Interviewer: The target is the bacterial nucleoid-associated protein B1H09_07065: MKKMMAQAQKMQQDMMKAQEELAQERVEGSSGGGMVKVTVTGQSDVVGIKISPEVVDPEDVEMLEDMILAAVHDAVEKSKTVAEKKMGRLGVPGGLGGLM

The starting nanobody, numbered sequentially along its chain, is: EVQVVESGGGLVQPGGSLRLSCAASGFTFGSNLILLGWYRQAPGNQHERVAIILKDGTTKYPDSVKGRFTISRDNAKNTGYLQMNSLKSEDTAVYYCATASKNEGGIAYDYWGQGTQVTVSS

A model of the two together, with the target as the first chain:
Amino acid sequence: MKKMMAQAQKMQQDMMKAQEELAQERVEGSSGGGMVKVTVTGQSDVVGIKISPEVVDPEDVEMLEDMILAAVHDAVEKSKTVAEKKMGRLGVPGGLGGLM
Amino acid sequence: EVQVVESGGGLVQPGGSLRLSCAASGFTFGSNLILLGWYRQAPGNQHERVAIILKDGTTKYPDSVKGRFTISRDNAKNTGYLQMNSLKSEDTAVYYCATASKNEGGIAYDYWGQGTQVTVSS
Repeated sequence: MKKMMAQAQKMQQDMMKAQEELAQERVEGSSGGGMVKVTVTGQSDVVGIKISPEVVDPEDVEMLEDMILAAVHDAVEKSKTVAEKKMGRLGVPGGLGGLM
Repeated sequence: EVQVVESGGGLVQPGGSLRLSCAASGFTFGSNLILLGWYRQAPGNQHERVAIILKDGTTKYPDSVKGRFTISRDNAKNTGYLQMNSLKSEDTAVYYCATASKNEGGIAYDYWGQGTQVTVSS
């Protein structure tokens, strides 16, 4: 019991550290070949957007919205991959939660 | 599955012309397309956009190719084109077609082809 509890505490500490490290990582997604770029953290929080003036048209705001959403989706999918790799190195997250 | 495939690359002399094609499958230009673009990358360089055509038909070009390159699309054939005239040695690159399109769920994605080589050389 003590040994299993110590291993569970160590895994929780490692997971918290990994989450802190993910919060510091920056992952970029894009749409239209770089016309819109979105930066997210490794936790998928959006922290930046860059838009090329070439796709800004006040008469067609819907196109810009579509491209922003595409860039956000790309960034989030890439950040999920980064997070999966970091959490995969820790083994099975929450596997000790079955000790009741 | 959404795919785009380029064709029409090759070797051409300076001053010559080539027409690149971008065949799309898994979506339709008439209802799902947000934009179609052509990009190029020479060894040691970053990607350069050389043409875009928007959903409403508006086209845009950088100064490096303006007046020489023409982007178009044929919605009935689900195909985009890049007509390249007055080719120069600095146009030598791998050319990529990319689309931004919505799927049935309304989620927009970029879809890139694998590229086609264009070589302008004596």

Designer: All structures and effects on binding here are computed estimates, untested by experiment.

Interviewer: In the first round, should the binder's Asp110→Tyr go forward into affinity maturation?

Designer: No, it is predicted to undermine binding. Asp110, in CDR3, rests against target Ser31 and Gly32 and hydrogen bonds to the backbone of Gly32 and Gly33. The variant has no reliable pose, but a bulky ring probably cannot replace a small carboxylate against this glycine loop.

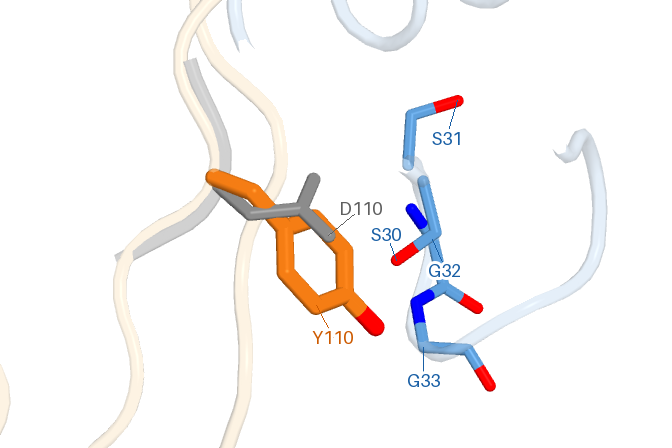
Asp110→Tyr overlaid on the earlier pose, with the old side chain gray, the new one orange and target Ser30 to Gly33 blue. These views use one predicted model apiece and draw its polar contacts as dashes; the text follows the consensus of the predictions, so the two can differ.

Interviewer: Will Leu54→Val, Ile107→His and Tyr109→Leu let the binder engage the target more strongly?

Designer: No, less strongly, by prediction. Leu54 in CDR2 originally touches target Met63, while Ile107 and Tyr109 in CDR3 lie against target His73, the tyrosine adding a hydrogen bond. Leucine cannot supply that bond, but the new arrangement is uncertain and no single mutation can be blamed.

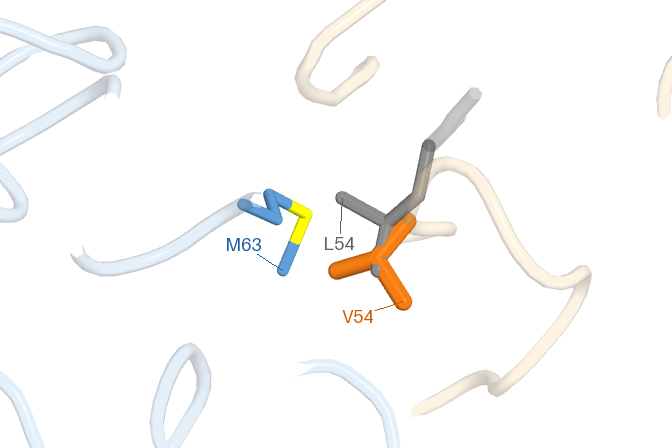
Leu54→Val beside target Met63.

Interviewer: Suppose Leu54→Asp were present. Would this be a poorer binder?

Designer: No, it is expected to be about as good as before. Position 54 lets go of target Met63, while binder Leu35 and Ile52 settle against target Met35 and binder Arg49 hydrogen bonds to target Ser52. Those gains may offset the loss. The starting sequence remains the best design so far.

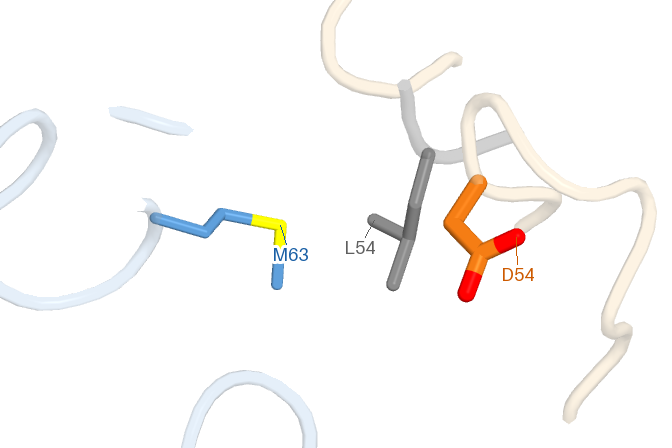
Leu54→Asp beside target Met63.

Interviewer: Should Lys102→Pro go forward?

Designer: No, it seems to weaken modeled binding. Lys102 in CDR3 forms a salt bridge with Asp66 on a target helix. Proline removes the charge and restricts the backbone. Either could matter, and there is no dependable pose to distinguish them.

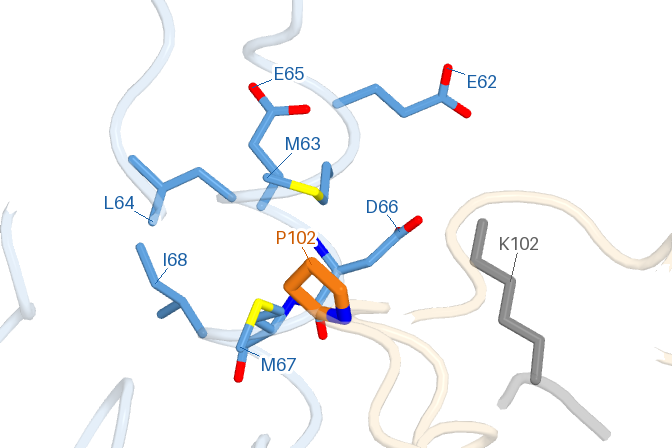
Lys102→Pro overlaid on the earlier pose, with target Glu62 to Ile68.

Interviewer: Will Ile52→Ala with Ala108→Leu strengthen the hold?

Designer: No, the predicted hold is about as strong, so neither is kept. Position 52 in CDR2 only grazes target Met35 either way. In CDR3, Leu108 extends alanine's contact with target Ala70 to Asp66 and Met67. However, binder Leu35 trades target Met67 for Met35, binder Leu54 leaves Met63, and binder Lys60 loses its hydrogen bond to target Glu54. The changes may cancel out.

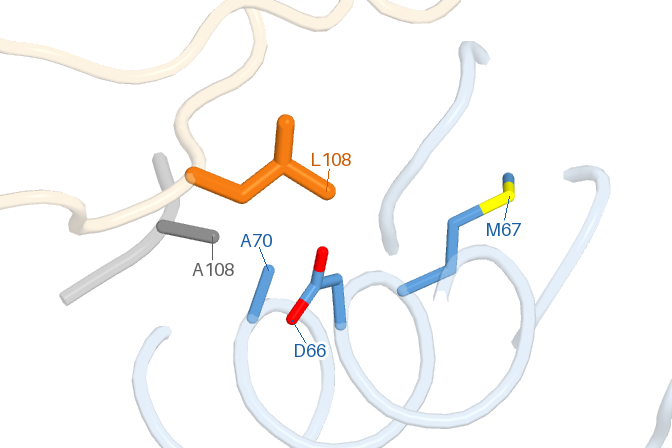
Ala108→Leu with target Asp66, Met67 and Ala70.

Interviewer: With Ala108→Ile, Tyr109→Ser and Asp110→His, would it become a poorer binder?

Designer: Yes, a poorer one in the predictions. The original CDR3 residues meet target Ala70, His73 and the glycine loop, respectively. The variant cannot be placed with confidence. Losing Asp110's hydrogen bonds would fit the first round, though the other mutations may contribute.

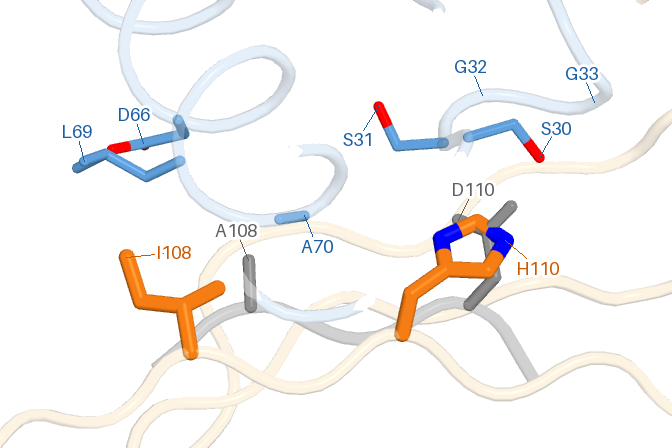
Asp110→His and Ala108→Ile with target Ser30 to Gly33, Asp66, Leu69 and Ala70.

Interviewer: Do Leu35→Phe and Ile52→Leu belong in affinity maturation?

Designer: They are optional, as predicted binding seems unaffected, and they are not carried forward. Leu35 in CDR1 sits against target Gly32 and Met67, and Ile52 brushes target Met35. Both replacements stay hydrophobic, but their contacts are too uncertain to explain the result.

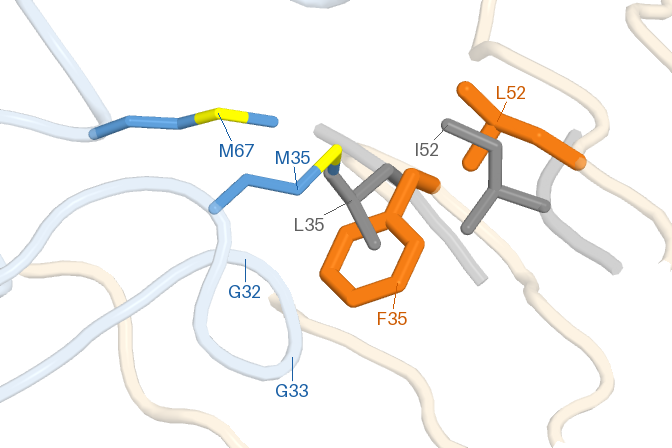
Leu35→Phe and Ile52→Leu with target Gly32, Gly33, Met35 and Met67.

Interviewer: Will Asp56→Arg let the binder engage more strongly?

Designer: Yes, more strongly, as modeled. Asp56 in CDR2 puts a negative charge near target Asp60. Arginine instead lies against Asp60 and forms salt bridges with target Asp57 and Glu59, although binder Lys60 stops packing against target Glu54. Replacing repulsion with attraction at this acidic loop probably explains the gain. This becomes the best design so far.

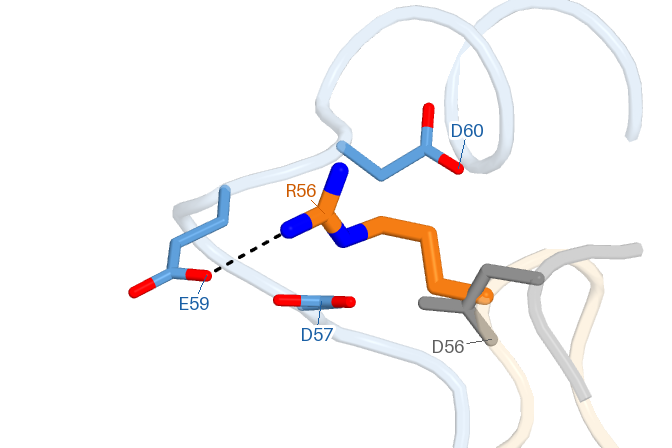
Asp56→Arg with target Asp57, Glu59 and Asp60.

Interviewer: Suppose Ile34→Val and Lys102→Asn were added to it. Would binding suffer?

Designer: Yes, it is predicted to. Ile34 in CDR1 contacts target Asp66 and Met67, and Lys102 pairs with Asp66. Valine is shorter and asparagine is uncharged. The missing salt bridge is a plausible cause, but the pose is unresolved and the mutations come together.

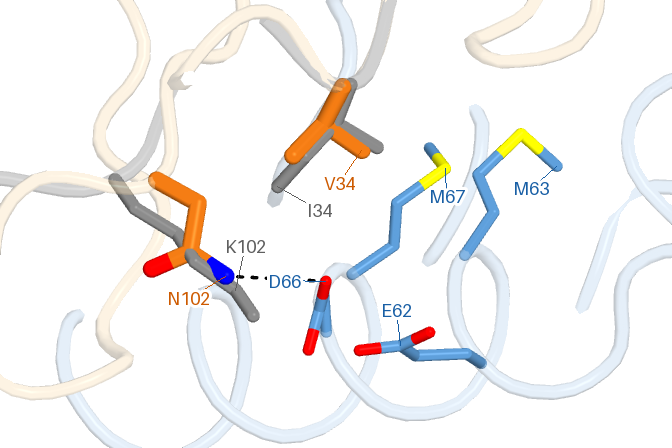
Ile34→Val and Lys102→Asn with target Glu62, Met63, Asp66 and Met67.

Interviewer: Should Leu35→Ala, Arg56→Asp and Lys102→Gly be taken forward?

Designer: No, they are expected to undermine binding severely. They shorten the leucine touching target Met67 and remove the positive charges paired with target Asp57, Glu59 and Asp66. No trustworthy pose emerges, though a more negative binder would plausibly suit this acidic surface badly.

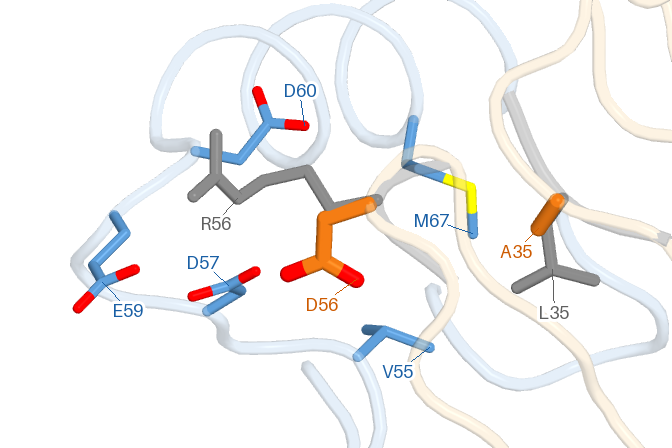
Arg56→Asp and Leu35→Ala overlaid on the earlier pose, with target Asp57, Glu59, Asp60 and Met67.

Interviewer: Will Lys55→Arg give stronger engagement?

Designer: Yes, stronger by prediction. Lys55 in CDR2 hardly reaches target Asp60 and Met63, whereas arginine forms salt bridges with Asp60 and Asp66 and lies along Met63. The charge is unchanged, so the benefit probably comes from arginine's reach and its broad hydrogen-bonding tip. Arg55 joins Arg56 in the best design so far.

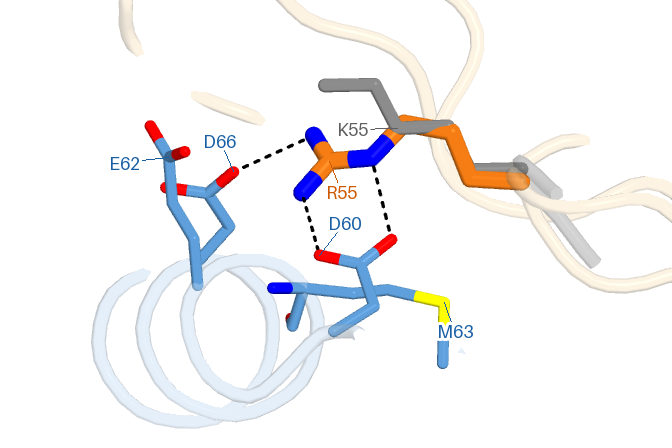
Lys55→Arg with target Asp60, Glu62, Met63 and Asp66.

Interviewer: If Arg56→Thr were present, would this be a poorer binder?

Designer: Yes, the prediction is poorer, so arginine stays. At this stage Arg56 touches target Glu59 and Asp60, forming a salt bridge with Glu59. Threonine keeps the Asp60 contact and hydrogen bonds to target Asp57, while binder Leu35 leaves target Met35. A neutral polar group apparently serves this loop less well than a long, positive one.

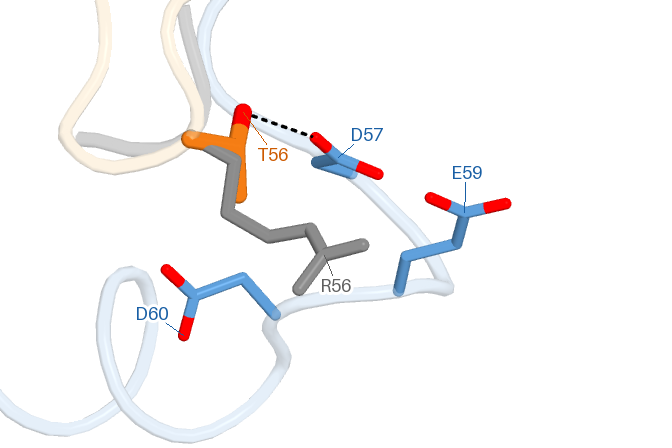
Arg56→Thr with target Asp57, Glu59 and Asp60.

Interviewer: Should Ile34→Val and Lys60→Arg go into affinity maturation?

Designer: Yes, together they seem to boost computed binding, and both are kept. In CDR2, Lys60 only skims target Glu54, while Arg60 rests against it and hydrogen bonds to the backbone of target Glu54 and Val56. Val34 retains target Asp66 and Met67 but gives up Met63, and binder Arg56 loses its Glu59 salt bridge. The new backbone bonds may outweigh those losses, though neither mutation is tested alone.

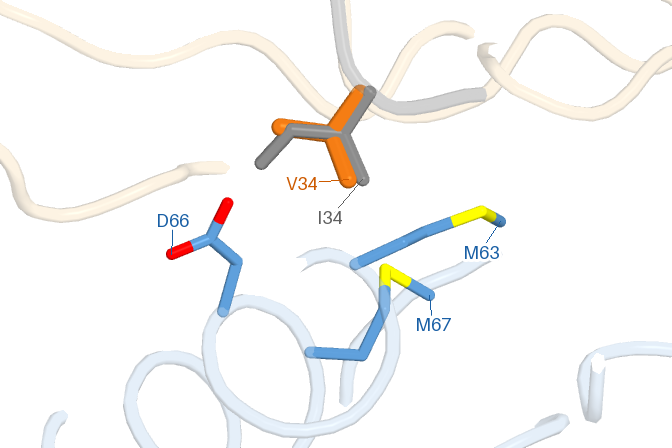
Ile34→Val with target Met63, Asp66 and Met67.

Interviewer: Will Arg60→Thr, Ala100→Leu and Asp110→Gly tighten the interaction?

Designer: No, it is predicted to loosen. Thr60 still touches target Glu54 but lacks arginine's backbone bonds, and Gly110 has no lasting hold on the glycine loop. In CDR3, Leu100 meets target Ser31 and Met67, where alanine just grazed Met67. Binder Arg56 regains its Glu59 bridge, but binder Val34, Leu35 and Ile52 lose target Met67, Gly32 and Glu54, respectively. The lost hydrogen bonds may dominate.

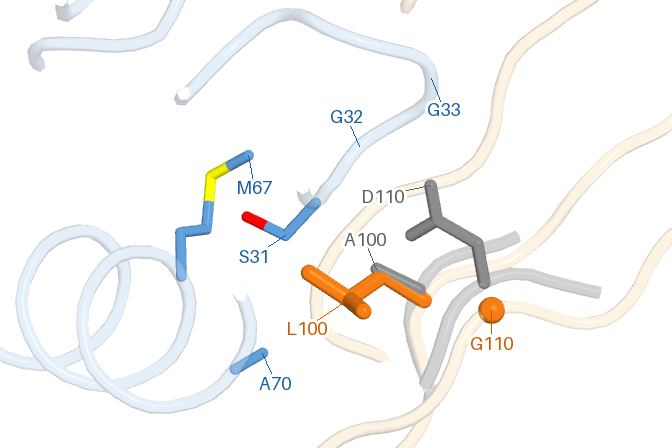
Asp110→Gly and Ala100→Leu with target Ser31 to Gly33, Met67 and Ala70.

Interviewer: Suppose the binder carried Ile52→Ser and Ile107→Thr. Would it bind less well?

Designer: Yes, less well according to the predictions. Ile52 now lies against target Met35 and Glu54, whereas serine scarcely reaches Met35. Thr107 keeps isoleucine's contact with target His73 but loses Leu69, and binder Asp110 stops packing against target Gly32. Smaller, polar side chains probably give up useful packing at one or both positions.

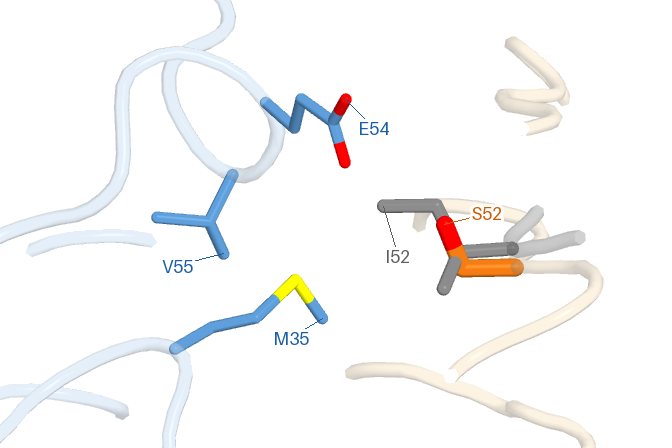
Ile52→Ser with target Met35, Glu54 and Val55.

Interviewer: Should Gly30→Ser, Ala100→Leu and Ser101→Ala go forward?

Designer: Yes, they are predicted to boost binding, and all enter the best design so far. Leu100 replaces alanine's faint touch on target Met67 with packing against Ser31, Gly32 and Met67. Binder Lys102 gains a salt bridge with target Glu62, while binder Val34 and Leu35 leave Met67. Positions 30 in CDR1 and 101 in CDR3 make no persistent contact before or after. Leucine filling space is a likely explanation, but its companions could help by shaping the loops.

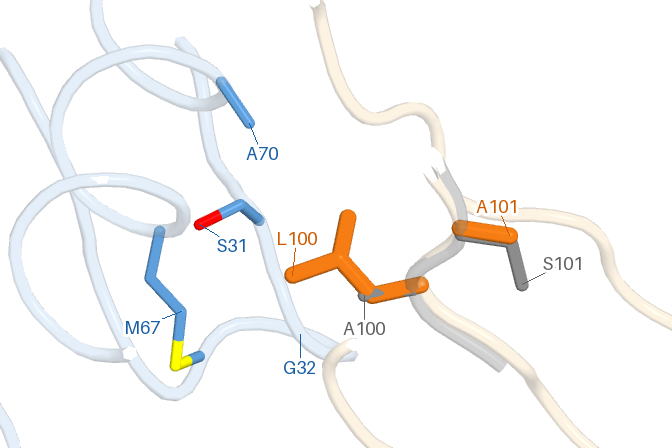
Ala100→Leu and Ser101→Ala with target Ser31, Gly32, Met67 and Ala70.

Interviewer: Will Leu54→Lys and Leu100→Ile let it engage more strongly?

Designer: No, far less strongly, by prediction. Lys54 keeps the contact with target Met63 and adds a hydrogen bond to the backbone of target Glu54, while Ile100 touches the same residues as leucine. Binder Val34 gains target Met63, Leu35 trades target Gly32 for Met67, and Arg55 gains a bridge to target Glu62. Binder Ile52 and Arg56 lose packing against Glu54 and Glu59, respectively. These exchanges do not explain so large a drop.

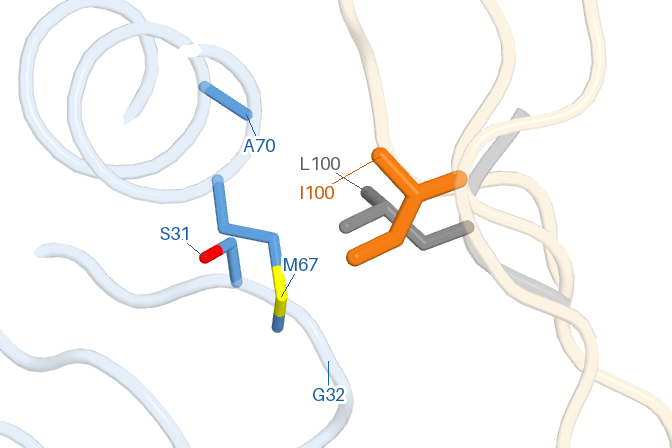
Leu100→Ile with target Ser31, Gly32, Met67 and Ala70.

Interviewer: Which design is best overall?

Designer: The one carrying Gly30→Ser, Ile34→Val, Lys55→Arg, Asp56→Arg, Lys60→Arg, Ala100→Leu and Ser101→Ala. It is predicted to bind far better than the starting design, with a confidently modeled interface.

Its sequence is: EVQVVESGGGLVQPGGSLRLSCAASGFTFSSNLVLLGWYRQAPGNQHERVAIILRRGTTRYPDSVKGRFTISRDNAKNTGYLQMNSLKSEDTAVYYCATLAKNEGGIAYDYWGQGTQVTVSS

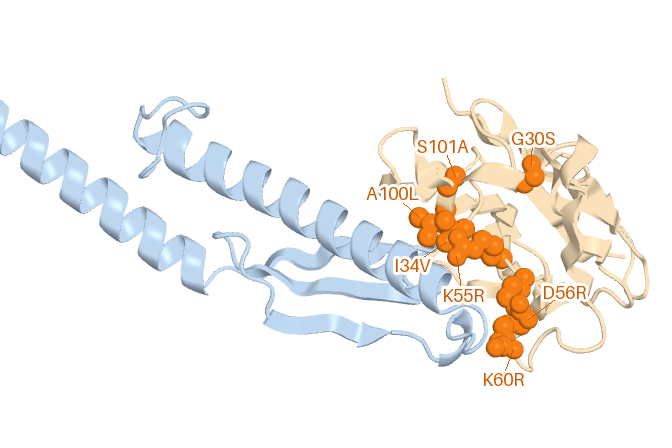
The whole final complex, with the target pale blue, the binder pale orange and side chains that differ from the start as orange spheres.

Interviewer: What does this target want from a binder?

Designer: The predictions favor long, positive side chains facing its acidic loop and helix: Arg55 for target Asp60 and Asp66, Arg56 for target Asp57 and Glu59, and Lys102 for target Glu62 and Asp66. The clearest evidence is for Arg55 and Arg56, each introduced alone. They also favor hydrogen bonds to exposed target backbone, from Arg60 to Glu54 and Val56, and from Asp110 to the glycine loop.

Hydrophobic packing completes the modeled interface, with Leu100 against target Ser31, Gly32 and Met67, Leu35 and Leu54 against target Met63, Ile52 against target Glu54, and Ile107 and Tyr109 against target His73. The binder's framework residues Tyr39, Arg49 and Trp112 also make contact, but no round varies them.

The predictions argue against removing the positive charge at binder positions 56 or 102 and against replacing Asp110. More tentatively, since these mutations come in pairs, they disfavor small polar residues at 52 and 107, and lysine at 54 combined with isoleucine at 100.